# Antibody mutations against a CheY-like receiver domain

The target is a CheY chemotaxis protein or CheY-like receiver domain from Mucilaginibacter, possibly one domain of a larger protein. The site is a mostly helical surface, bordered by loops and a strand, that mixes nonpolar, polar and charged side chains.

Target sequence: MDKINILVIDDNPIEHTIMQRMFDKFQLFPKASHSLDARLSMDIFEQHYSTLDLIPDVVFLDLNMPDFSGWNFLESFENVYKKIKKPVDIYILTSSIDNKDKRLPDQYPFVKACITKPIKMDTLLNLHSLYHSSKAAS

The binder is an antibody Fv made of heavy chain (HC) and light chain (LC) variable domains.

Starting sequences: VH: QVQLQQWGAGLLKPSETLSLTCAVYGGSVIGSSLSWIRQPPGKGLEWIGEILDDELILYNPSLKSRVTMSVDTSKNQFSLKVSSVTAADTAVYFCARSSASPPPSYVWGKGTTVTVSS VL: QSVLTQPPSASGTPGQRVSISCSGSSSNLGSPFVWWYQQLPGTAPKLLIFYASKRPSGVPDRFSGSKSGTSASLAISGLRSEDEADYYCAANDSRLASNVFGTGTKVTVL

Structure prediction before any mutation:
């Protein structure tokens, strides 16, 4: 049963629409949530890190956002990450990946990959398999 | 600015195949949401389908058996075919493009009037 | 059977506020993937609102959108004669894996 809580953080609603249509097409991630505001999402994590139902298992995070960027989000999340009593994996979504962005997985243990927008359907299917695979469970 | 130009045959007989093409100027079909929508005379809008990626095409379930959409990246165009047309397929057909790539754009073509004779 | 229902018409005088409702179900209006389109006579639709309440660049702020439960609303404040048009809501429906349009509302400026 698909129980993984996904949170998509991107200030561009078109990206949310595209991702949700892909989720709906293949019935992926029925618990997916969407946020246009990275600071609001971080405030929720900082206030509610012990309420695991409010914390996503996977975050798709855009880097280039006004006022409170994805880089700001990562810095703040590093402080709360160790308080969360379940794994939280972050996948970076960005329009272009420069050299410093490629090193984000090395810099932050919770960043698993950087993905160029738009995310491809085969990438989403592979990620879904990773979190729901009977092979991963065994 | 992104602009769409659409064309295709406007007068069909029953059982023929409707074929429409939409060209994108000032933007790419790659990484875009590409849609077809129709509007019968005096009626509301009906979504036909959408290309989210060259590998992912969504169709209105009520039309799925008769509709094919495709993208030609070399010409920067996308197309609609509706097989076995009847008078119920008489409508203005619009193409539309949405892209999150900067600058974001949400544009519609001017429409193509399609009439299916009796 | 329409999935999204709108009143067939609405009217106001110049300067007034007009609101248009869009009623759906949890599979469509339960999420924020809601659009509003303006269609002037004889033209293609123009996007006014996306993600329930966001305006694309170039759309005046007198157009506003909101959503609560399984209903969405478009408000036009400071009504002008050029706002006389048909207005459609649209949404992503997760059950159908499809986009759906509302029945449309003709706004008349008196």
């Amino acid at each position: 049963m698909d129980k993984i809580n996904i949170l998509v953080i991107d200030d561009n609603p078109i990206e949310h629409t595209i991702m949700q249509r892909m989720f709906d097409k293949f019935q992926l991630f029925p618990k997916a949530s969407h946020s246009l505001d990275a600071r609001l999402s971080m405030d929720i994590f900082e206030q509610h890190y012990s309420t695991l139902d409010l914390i996503p298992d996977v975050v798709f995070l855009d880097l280039n956002m006004p006022d409170f960027s994805g880089w700001n989000f990562l810095e703040s999340f590093e402080n709360v990450y160790k308080k969360i009593k379940k794994p939280v994996d972050i996948y970076i979504l960005t329009s272009s990946i420069d050299n410093k962005d490629k090193r984000l997985p090395d810099q932050y243990p919770f960043v698993k990959a950087c993905i160029t927008k738009p995310i491809k359907m085969d990438t989403l299917l592979n990620l879904h398999s990773l979190y729901h695979s009977s092979k991963a469970a065994s | 600015q992104v602009q769409l130009q659409q064309w295709g045959a406007g007068l069909l007989k029953p059982s023929e195949t409707l074929s429409l093409t939409c060209a994108v100027y000032g933007g790419s079909v790659i990484g875009s949401s590409l849609s077809w929508i129709r509007q019968p005379p005096g009626k509301g809008l009906e979504w036909i389908g959408e290309i989210l990626d060259d590998e992912l095409i969504l169709y209105n379930p009520s039309l799925k058996s008769r509709v094919t959409m495709s993208v030609d990246t070399s010409k920067n165009q996308f197309s609609l075919k509706v097989s076995s047309v009847t008078a119920a397929d008489t409508a203005v057909y619009f193409c539309a493009r949405s892209s999150a790539s900067p600058p974001p754009s949400y544009v519609w073509g001017k429409g193509t009037t399609v009439t299916v004779s009796s | 059977q329409s999935v999204l229902t709108q009143p067939p018409s609405a009217s106001g005088t110049p300067g007034q506020r007009v609101s248009i409702s869009c009623s759906g179900s949890s599979s469509n209006l339960g999420s924020p993937f809601v659009w509003w389109y303006q269609q002037l006579p004889g033209t293609a639709p123009k996007l006014l609102i996306f993600y329930a309440s966001k305006r694309p660049s170039g759309v005046p702020d007198r157009f506003s959108g909101s959503k609560s439960g399984t209903s969405a609303s478009l408000a036009i404040s400071g009504l002008r004669s050029e706002d006389e048009a048909d207005y459609y809501c649209a949404a992503n429906d997760s059950r159908l894996a499809s986009n759906v349009f509302g029945t449309g509302t003709k706004v008349t400026v008196l």

Binder residues carry an HC or LC label, and unlabelled residues belong to the target. Numbering is sequential along each chain and follows no antibody scheme. Every structure and binding effect here is computed rather than measured. Each candidate is made from the best design so far and compared with it.

## LC S94R

LC Ser94 in CDR-L3 becomes arginine. The starting design has no reliable pose, so the serine's partners are unknown. The predicted effect is negative, and the mutation is dropped. The candidate's pose is also uncertain, leaving no contacts to explain the result.

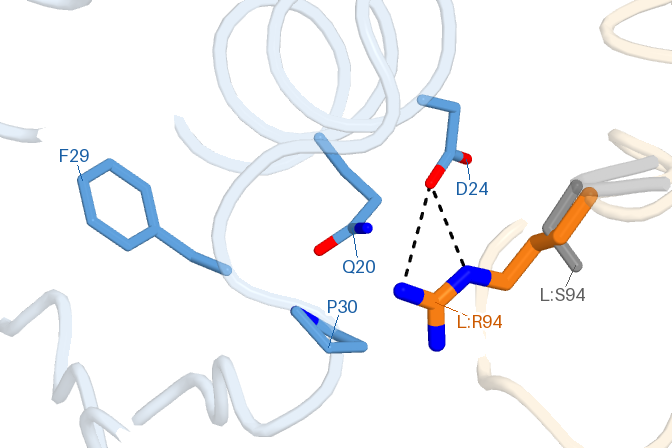
LC S94R is shown with the old side chain in gray, the new one in orange, and target Gln20, Asp24, Phe29 and Pro30 in blue. In every panel, a dashed line is a polar contact in that particular model; the text follows the consensus of the predictions, so the two can differ.

## HC E50F

In CDR-H2, phenylalanine replaces HC Glu50, whose contacts are likewise undefined. Computed binding goes down, so the glutamate stays. Losing the charge or adding a bulky ring could be responsible, but neither pose is dependable enough to tell.

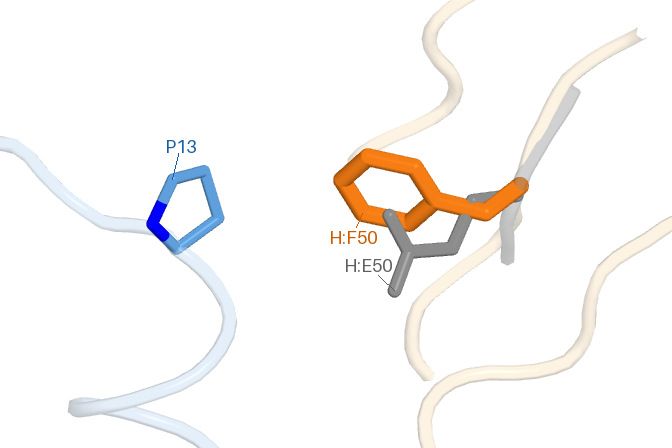
HC E50F is shown with target Pro13, with the old binder laid onto the new pose.

## HC L56I

HC Leu56, another CDR-H2 residue without assignable contacts, becomes isoleucine. This is predicted to weaken binding and is not kept. The pose remains unsettled. Because these side chains are isomers, the difference may lie in shape: isoleucine branches closer to the backbone.

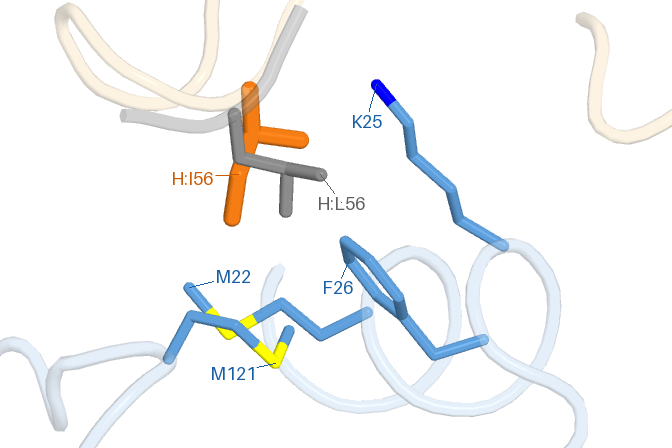
HC L56I appears with target Met22, Lys25, Phe26 and Met121.

## LC Y51F

This mutation removes the hydroxyl from LC Tyr51 in CDR-L2, whose partners are unknown. Computed binding goes up, and the candidate becomes the best design so far.

The complex now has a credible pose, with LC Phe51 resting against Pro13, His16 and Leu36. These rings and the aliphatic leucine offer a good surface for a nonpolar aromatic group. A hydroxyl might crowd the patch or be stripped of water without finding a partner.

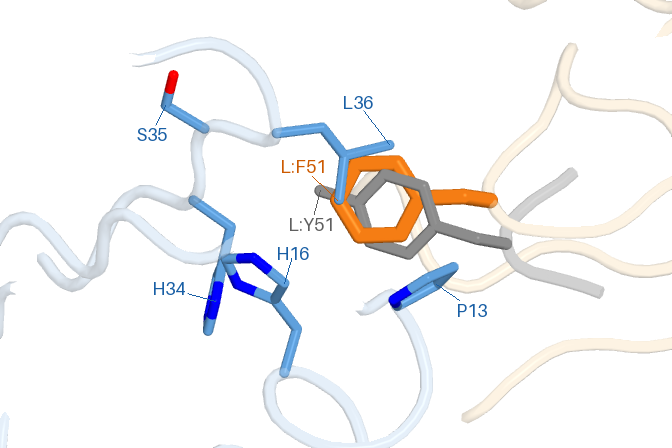
LC Y51F is drawn with target Pro13, His16, His34, Ser35 and Leu36.

## LC K54S

LC Lys54 in CDR-L2, which lies against Leu36, is shortened to serine. Predicted binding is essentially unchanged, and the lysine is retained. Serine only grazes Leu36, which suggests that the lysine's contact contributes little.

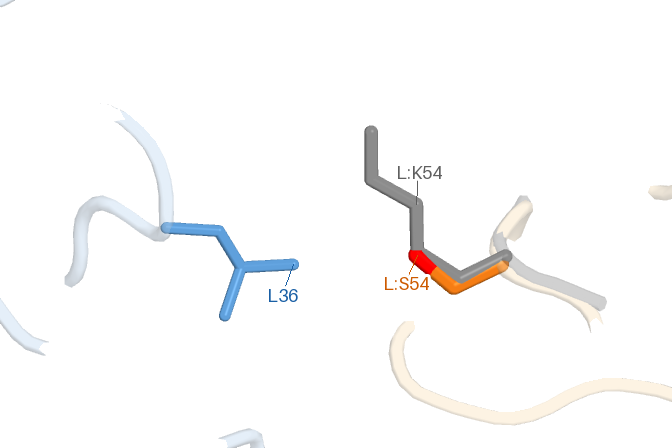
LC K54S is shown with target Leu36.

## LC P32H

Histidine replaces LC Pro32, a CDR-L1 residue with no persistent target contact. The predicted effect is strongly negative, so the proline stays.

The candidate can no longer be placed reliably, and direct contacts do not explain why. Proline restricts the backbone and may hold the loop in a useful shape, or the larger histidine may simply not fit.

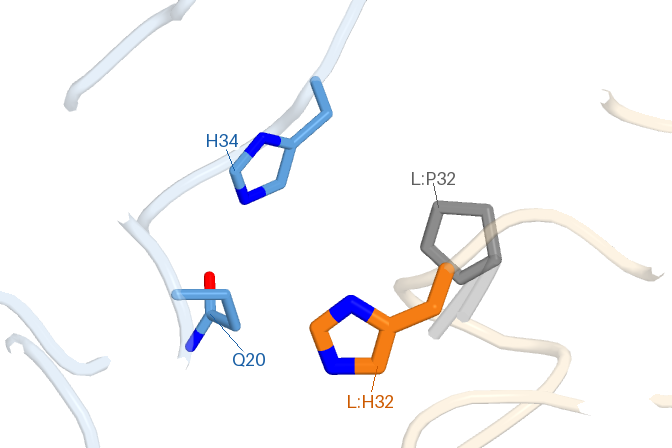
LC P32H appears with target Gln20 and His34.

## LC F33L

Next along CDR-L1, LC Phe33 contacts His16, Thr17, Gln20 and His34. Changing it to leucine is predicted to strengthen binding greatly, and the mutation is carried forward alongside LC Y51F.

Leucine keeps only the contacts with His16 and Gln20, while LC Ser94 gains a hydrogen bond to Asp24. The smaller side chain may let CDR-L3 settle more favorably against the helix. A residue can therefore touch less of the target and still improve the modelled interface.

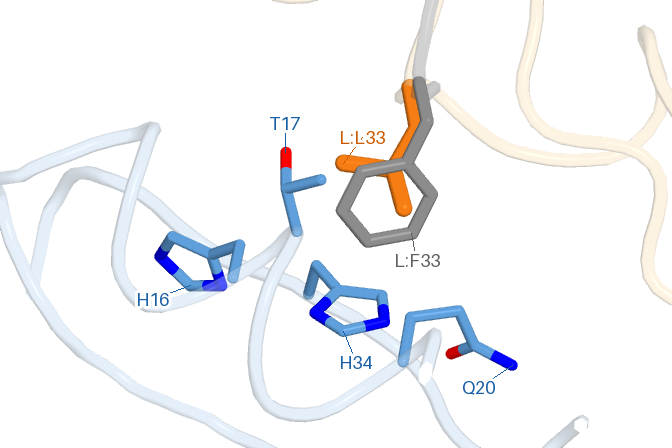
LC F33L is drawn with target His16, Thr17, Gln20 and His34.

## LC S94R in the new background

Arginine again replaces LC Ser94, which now hydrogen-bonds to Asp24. Computed binding stays about level, and the serine is kept.

The arginine lies along Gln20, Asp24 and Pro30 and hydrogen-bonds to the Pro30 backbone. These contacts plausibly offset the lost serine bond. The same mutation is unfavorable in the starting design, so its effect appears to depend on the surrounding sequence.

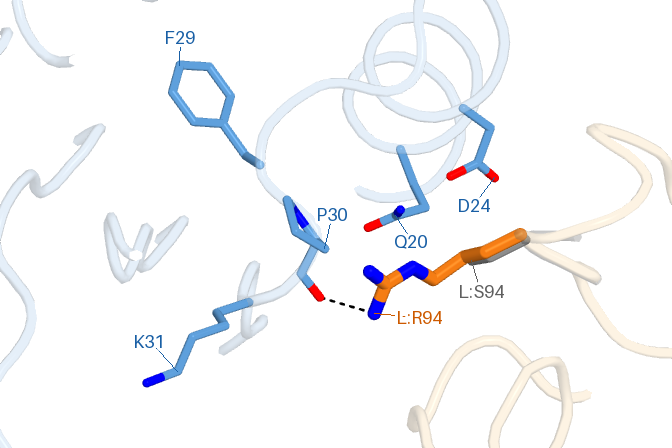
LC S94R is shown with target Gln20, Asp24, Phe29, Pro30 and Lys31.

## LC F51Y

LC Phe51, now nestled against Pro13, His16, His34 and Leu36, regains its hydroxyl. Computed binding goes down sharply, and the reversal is discarded. The pose becomes uncertain again, supporting the inference that this patch accommodates the hydroxyl poorly.

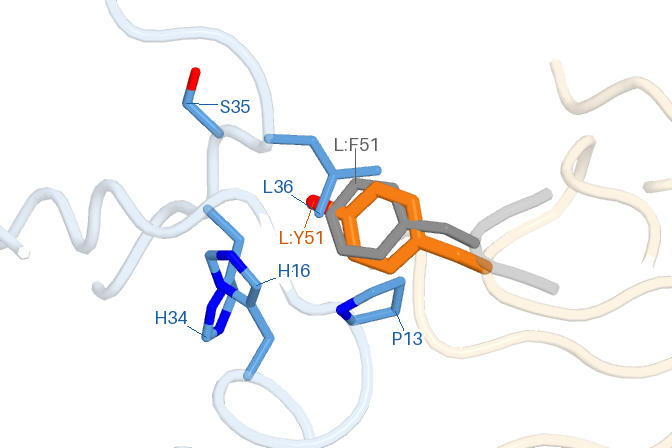
LC F51Y appears with target Pro13, His16, His34, Ser35 and Leu36.

## LC N99G

LC Asn99 in CDR-L3 hydrogen-bonds to Arg21, and mutation to glycine removes its side chain. The predicted effect is negative, so the asparagine remains.

Glycine hardly reaches Arg21, and the bond between LC Ser94 and Asp24 also disappears. This loss elsewhere in the loop suggests that glycine's flexibility unsettles CDR-L3.

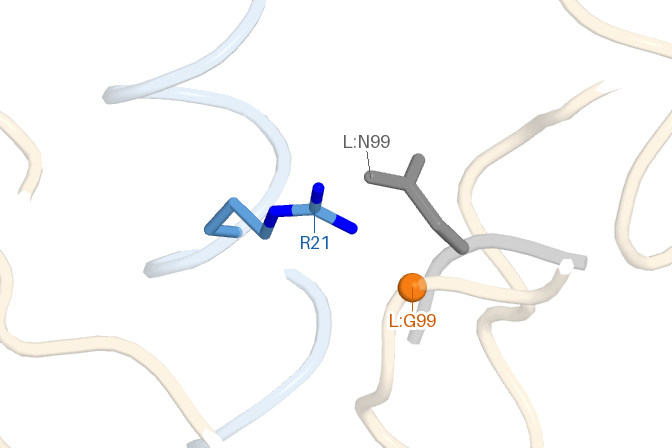
LC N99G is drawn with target Arg21.

## HC S99Y

HC Ser99 in CDR-H3, which just brushes Ile14, becomes tyrosine. The predicted effect is neutral, and the mutation is not adopted.

Despite its size, tyrosine also makes only glancing contact with Ile14, so the ring probably adds little buried surface. HC Pro104 gains a contact with Asn12, without evident benefit.

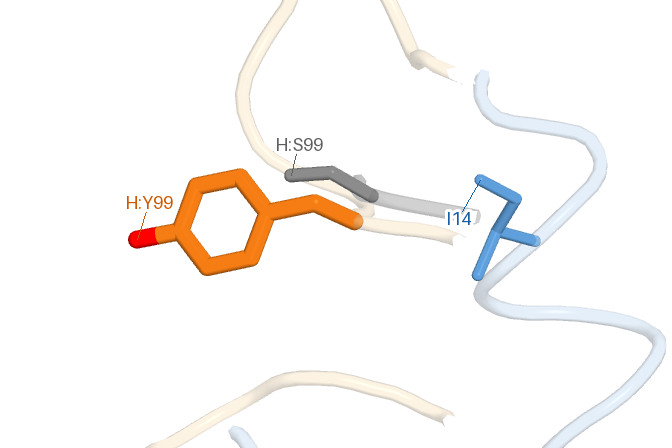
HC S99Y is shown with target Ile14.

## LC N92V

Valine replaces LC Asn92, a CDR-L3 residue that hydrogen-bonds to Arg21 and Asp24. This is predicted to weaken binding greatly, and the asparagine stays.

Valine still touches Arg21, but the hydrogen bonds are gone. An amide can both accept a bond from arginine and donate one to aspartate, which likely explains why a nonpolar group of similar size cannot substitute.

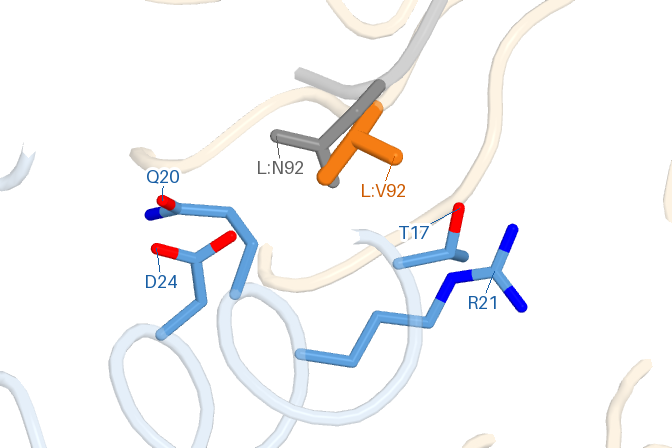
LC N92V appears with target Thr17, Gln20, Arg21 and Asp24.

## LC F51N

The ring of LC Phe51, which meets Pro13, His16, His34 and Leu36, gives way to asparagine. The predicted effect is large and negative, so phenylalanine is retained.

No dependable pose remains. A small polar amide probably cannot cover the patch as a ring does. Together with the tyrosine results, this points to a need for both bulk and nonpolar character.

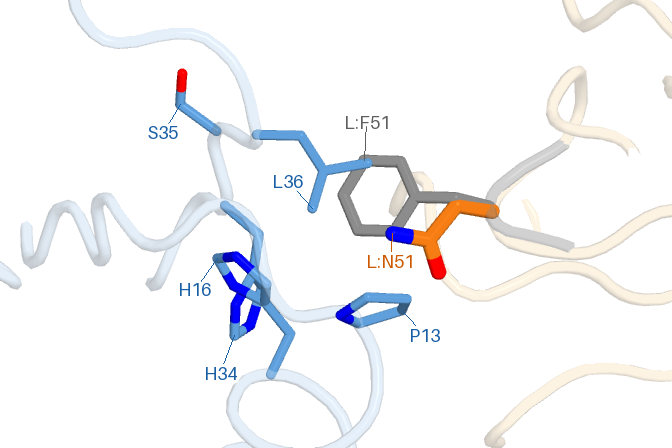
LC F51N is drawn with target Pro13, His16, His34, Ser35 and Leu36.

## HC E50S

In the best design so far, HC Glu50 forms a salt bridge with Arg21. With serine in its place, computed binding goes down steeply, and the candidate is set aside.

The model also loses its defined pose. Serine is small and phenylalanine is large, yet both are unfavorable here, so the missing negative charge is the likely common cause.

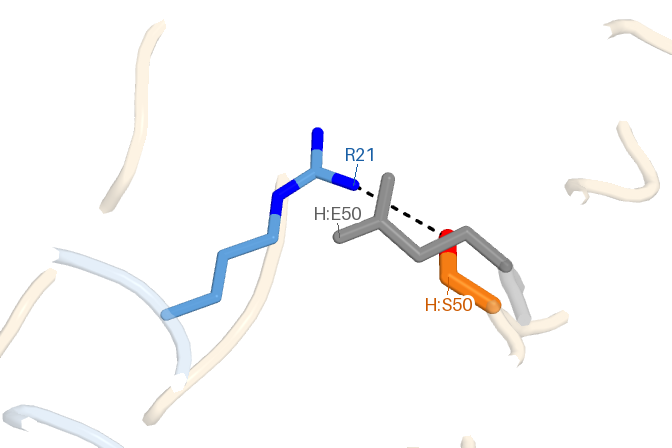
HC E50S is shown with target Arg21.

## HC S33L

HC Ser33 in CDR-H1, which makes no consistent target contact, becomes leucine. The predicted effect is positive, and the mutation joins the best design so far.

Leucine itself only skims Thr17, but contacts shift elsewhere. HC Glu50 now presses against Arg21, while HC Glu55 settles on Lys120 and hydrogen-bonds to the Met121 backbone. In exchange, Arg21 loses its contact with HC Leu52 and its hydrogen bond with LC Asn99. The benefit thus seems indirect, perhaps because the added bulk repositions CDR-H2.

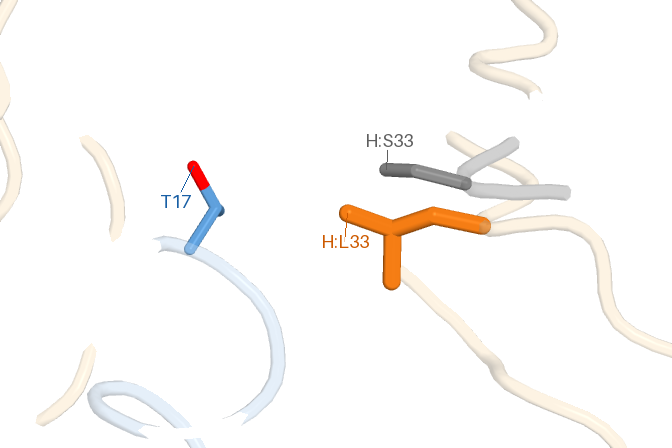
HC S33L appears with target Thr17.

## LC N99V

LC Asn99, now in only marginal contact with Arg21, becomes valine. Computed binding holds steady, and the asparagine is kept.

Valine's contact with Arg21 is just as faint. There is no longer a hydrogen bond to that residue to lose, and valine, unlike glycine, may keep the loop adequately constrained.

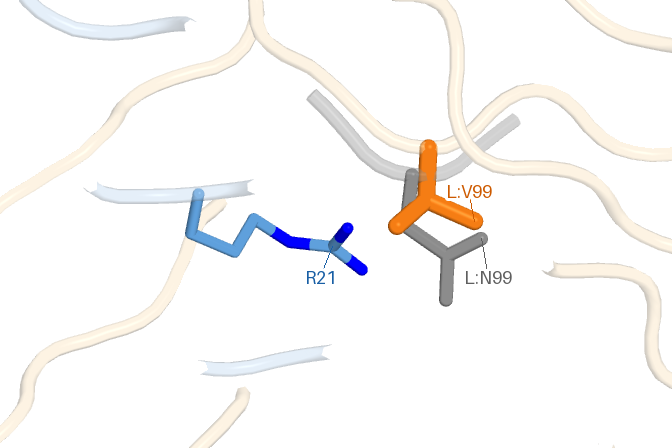
LC N99V is drawn with target Arg21.

## The final design

The best design overall combines LC Y51F, LC F33L and HC S33L. It is predicted to bind far more strongly than the start, and its interface is modelled with confidence.

Final sequences: VH: QVQLQQWGAGLLKPSETLSLTCAVYGGSVIGSLLSWIRQPPGKGLEWIGEILDDELILYNPSLKSRVTMSVDTSKNQFSLKVSSVTAADTAVYFCARSSASPPPSYVWGKGTTVTVSS VL: QSVLTQPPSASGTPGQRVSISCSGSSSNLGSPLVWWYQQLPGTAPKLLIFFASKRPSGVPDRFSGSKSGTSASLAISGLRSEDEADYYCAANDSRLASNVFGTGTKVTVL

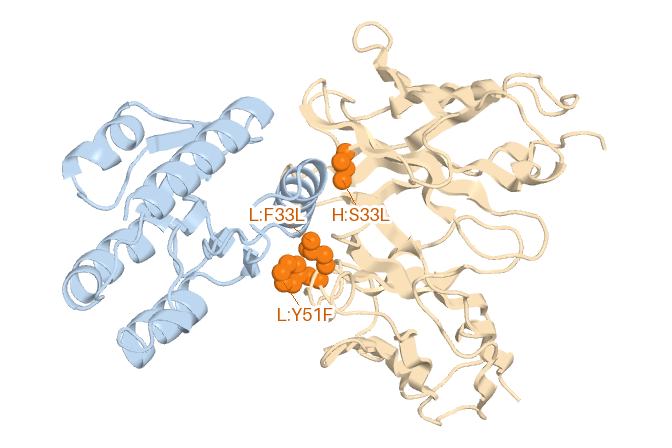
The whole final complex is shown with the target in pale blue, the binder in pale orange, and side chains that differ from the start as orange spheres.

## What the predictions favor

At Arg21 and Asp24, the predictions favor complementary polar groups: a carboxylate at HC 50 for the arginine, and an amide at LC 92 that bridges both. LC Ser94 adds hydrogen bonds to Gln20, Asp24 and, through its backbone, Gln27, although arginine is tolerated there in one background.

The patch of Pro13, His16, His34 and Leu36 favors a nonpolar aromatic ring at LC 51. Nearby, leucine suits LC 33 better than the bulkier phenylalanine. Leucine is also preferred to serine at HC 33, apparently for its influence on neighboring contacts.

Around these positions, HC Leu56 lies against Arg21, Met22 and Lys25. HC Glu55 forms a salt bridge with Lys120, HC Leu52 covers Ile18 and Pro118, and CDR-H3 meets Ile14, but no candidate isolates the value of these contacts. LC 54 and HC 99 appear tolerant of the changes tried.

The predictions argue against tyrosine or asparagine at LC 51, loss of the charge at HC 50, a nonpolar residue at LC 92, and isoleucine at HC 56. They also disfavor histidine at LC 32 and glycine at LC 99, where loop shape may matter more than direct contact.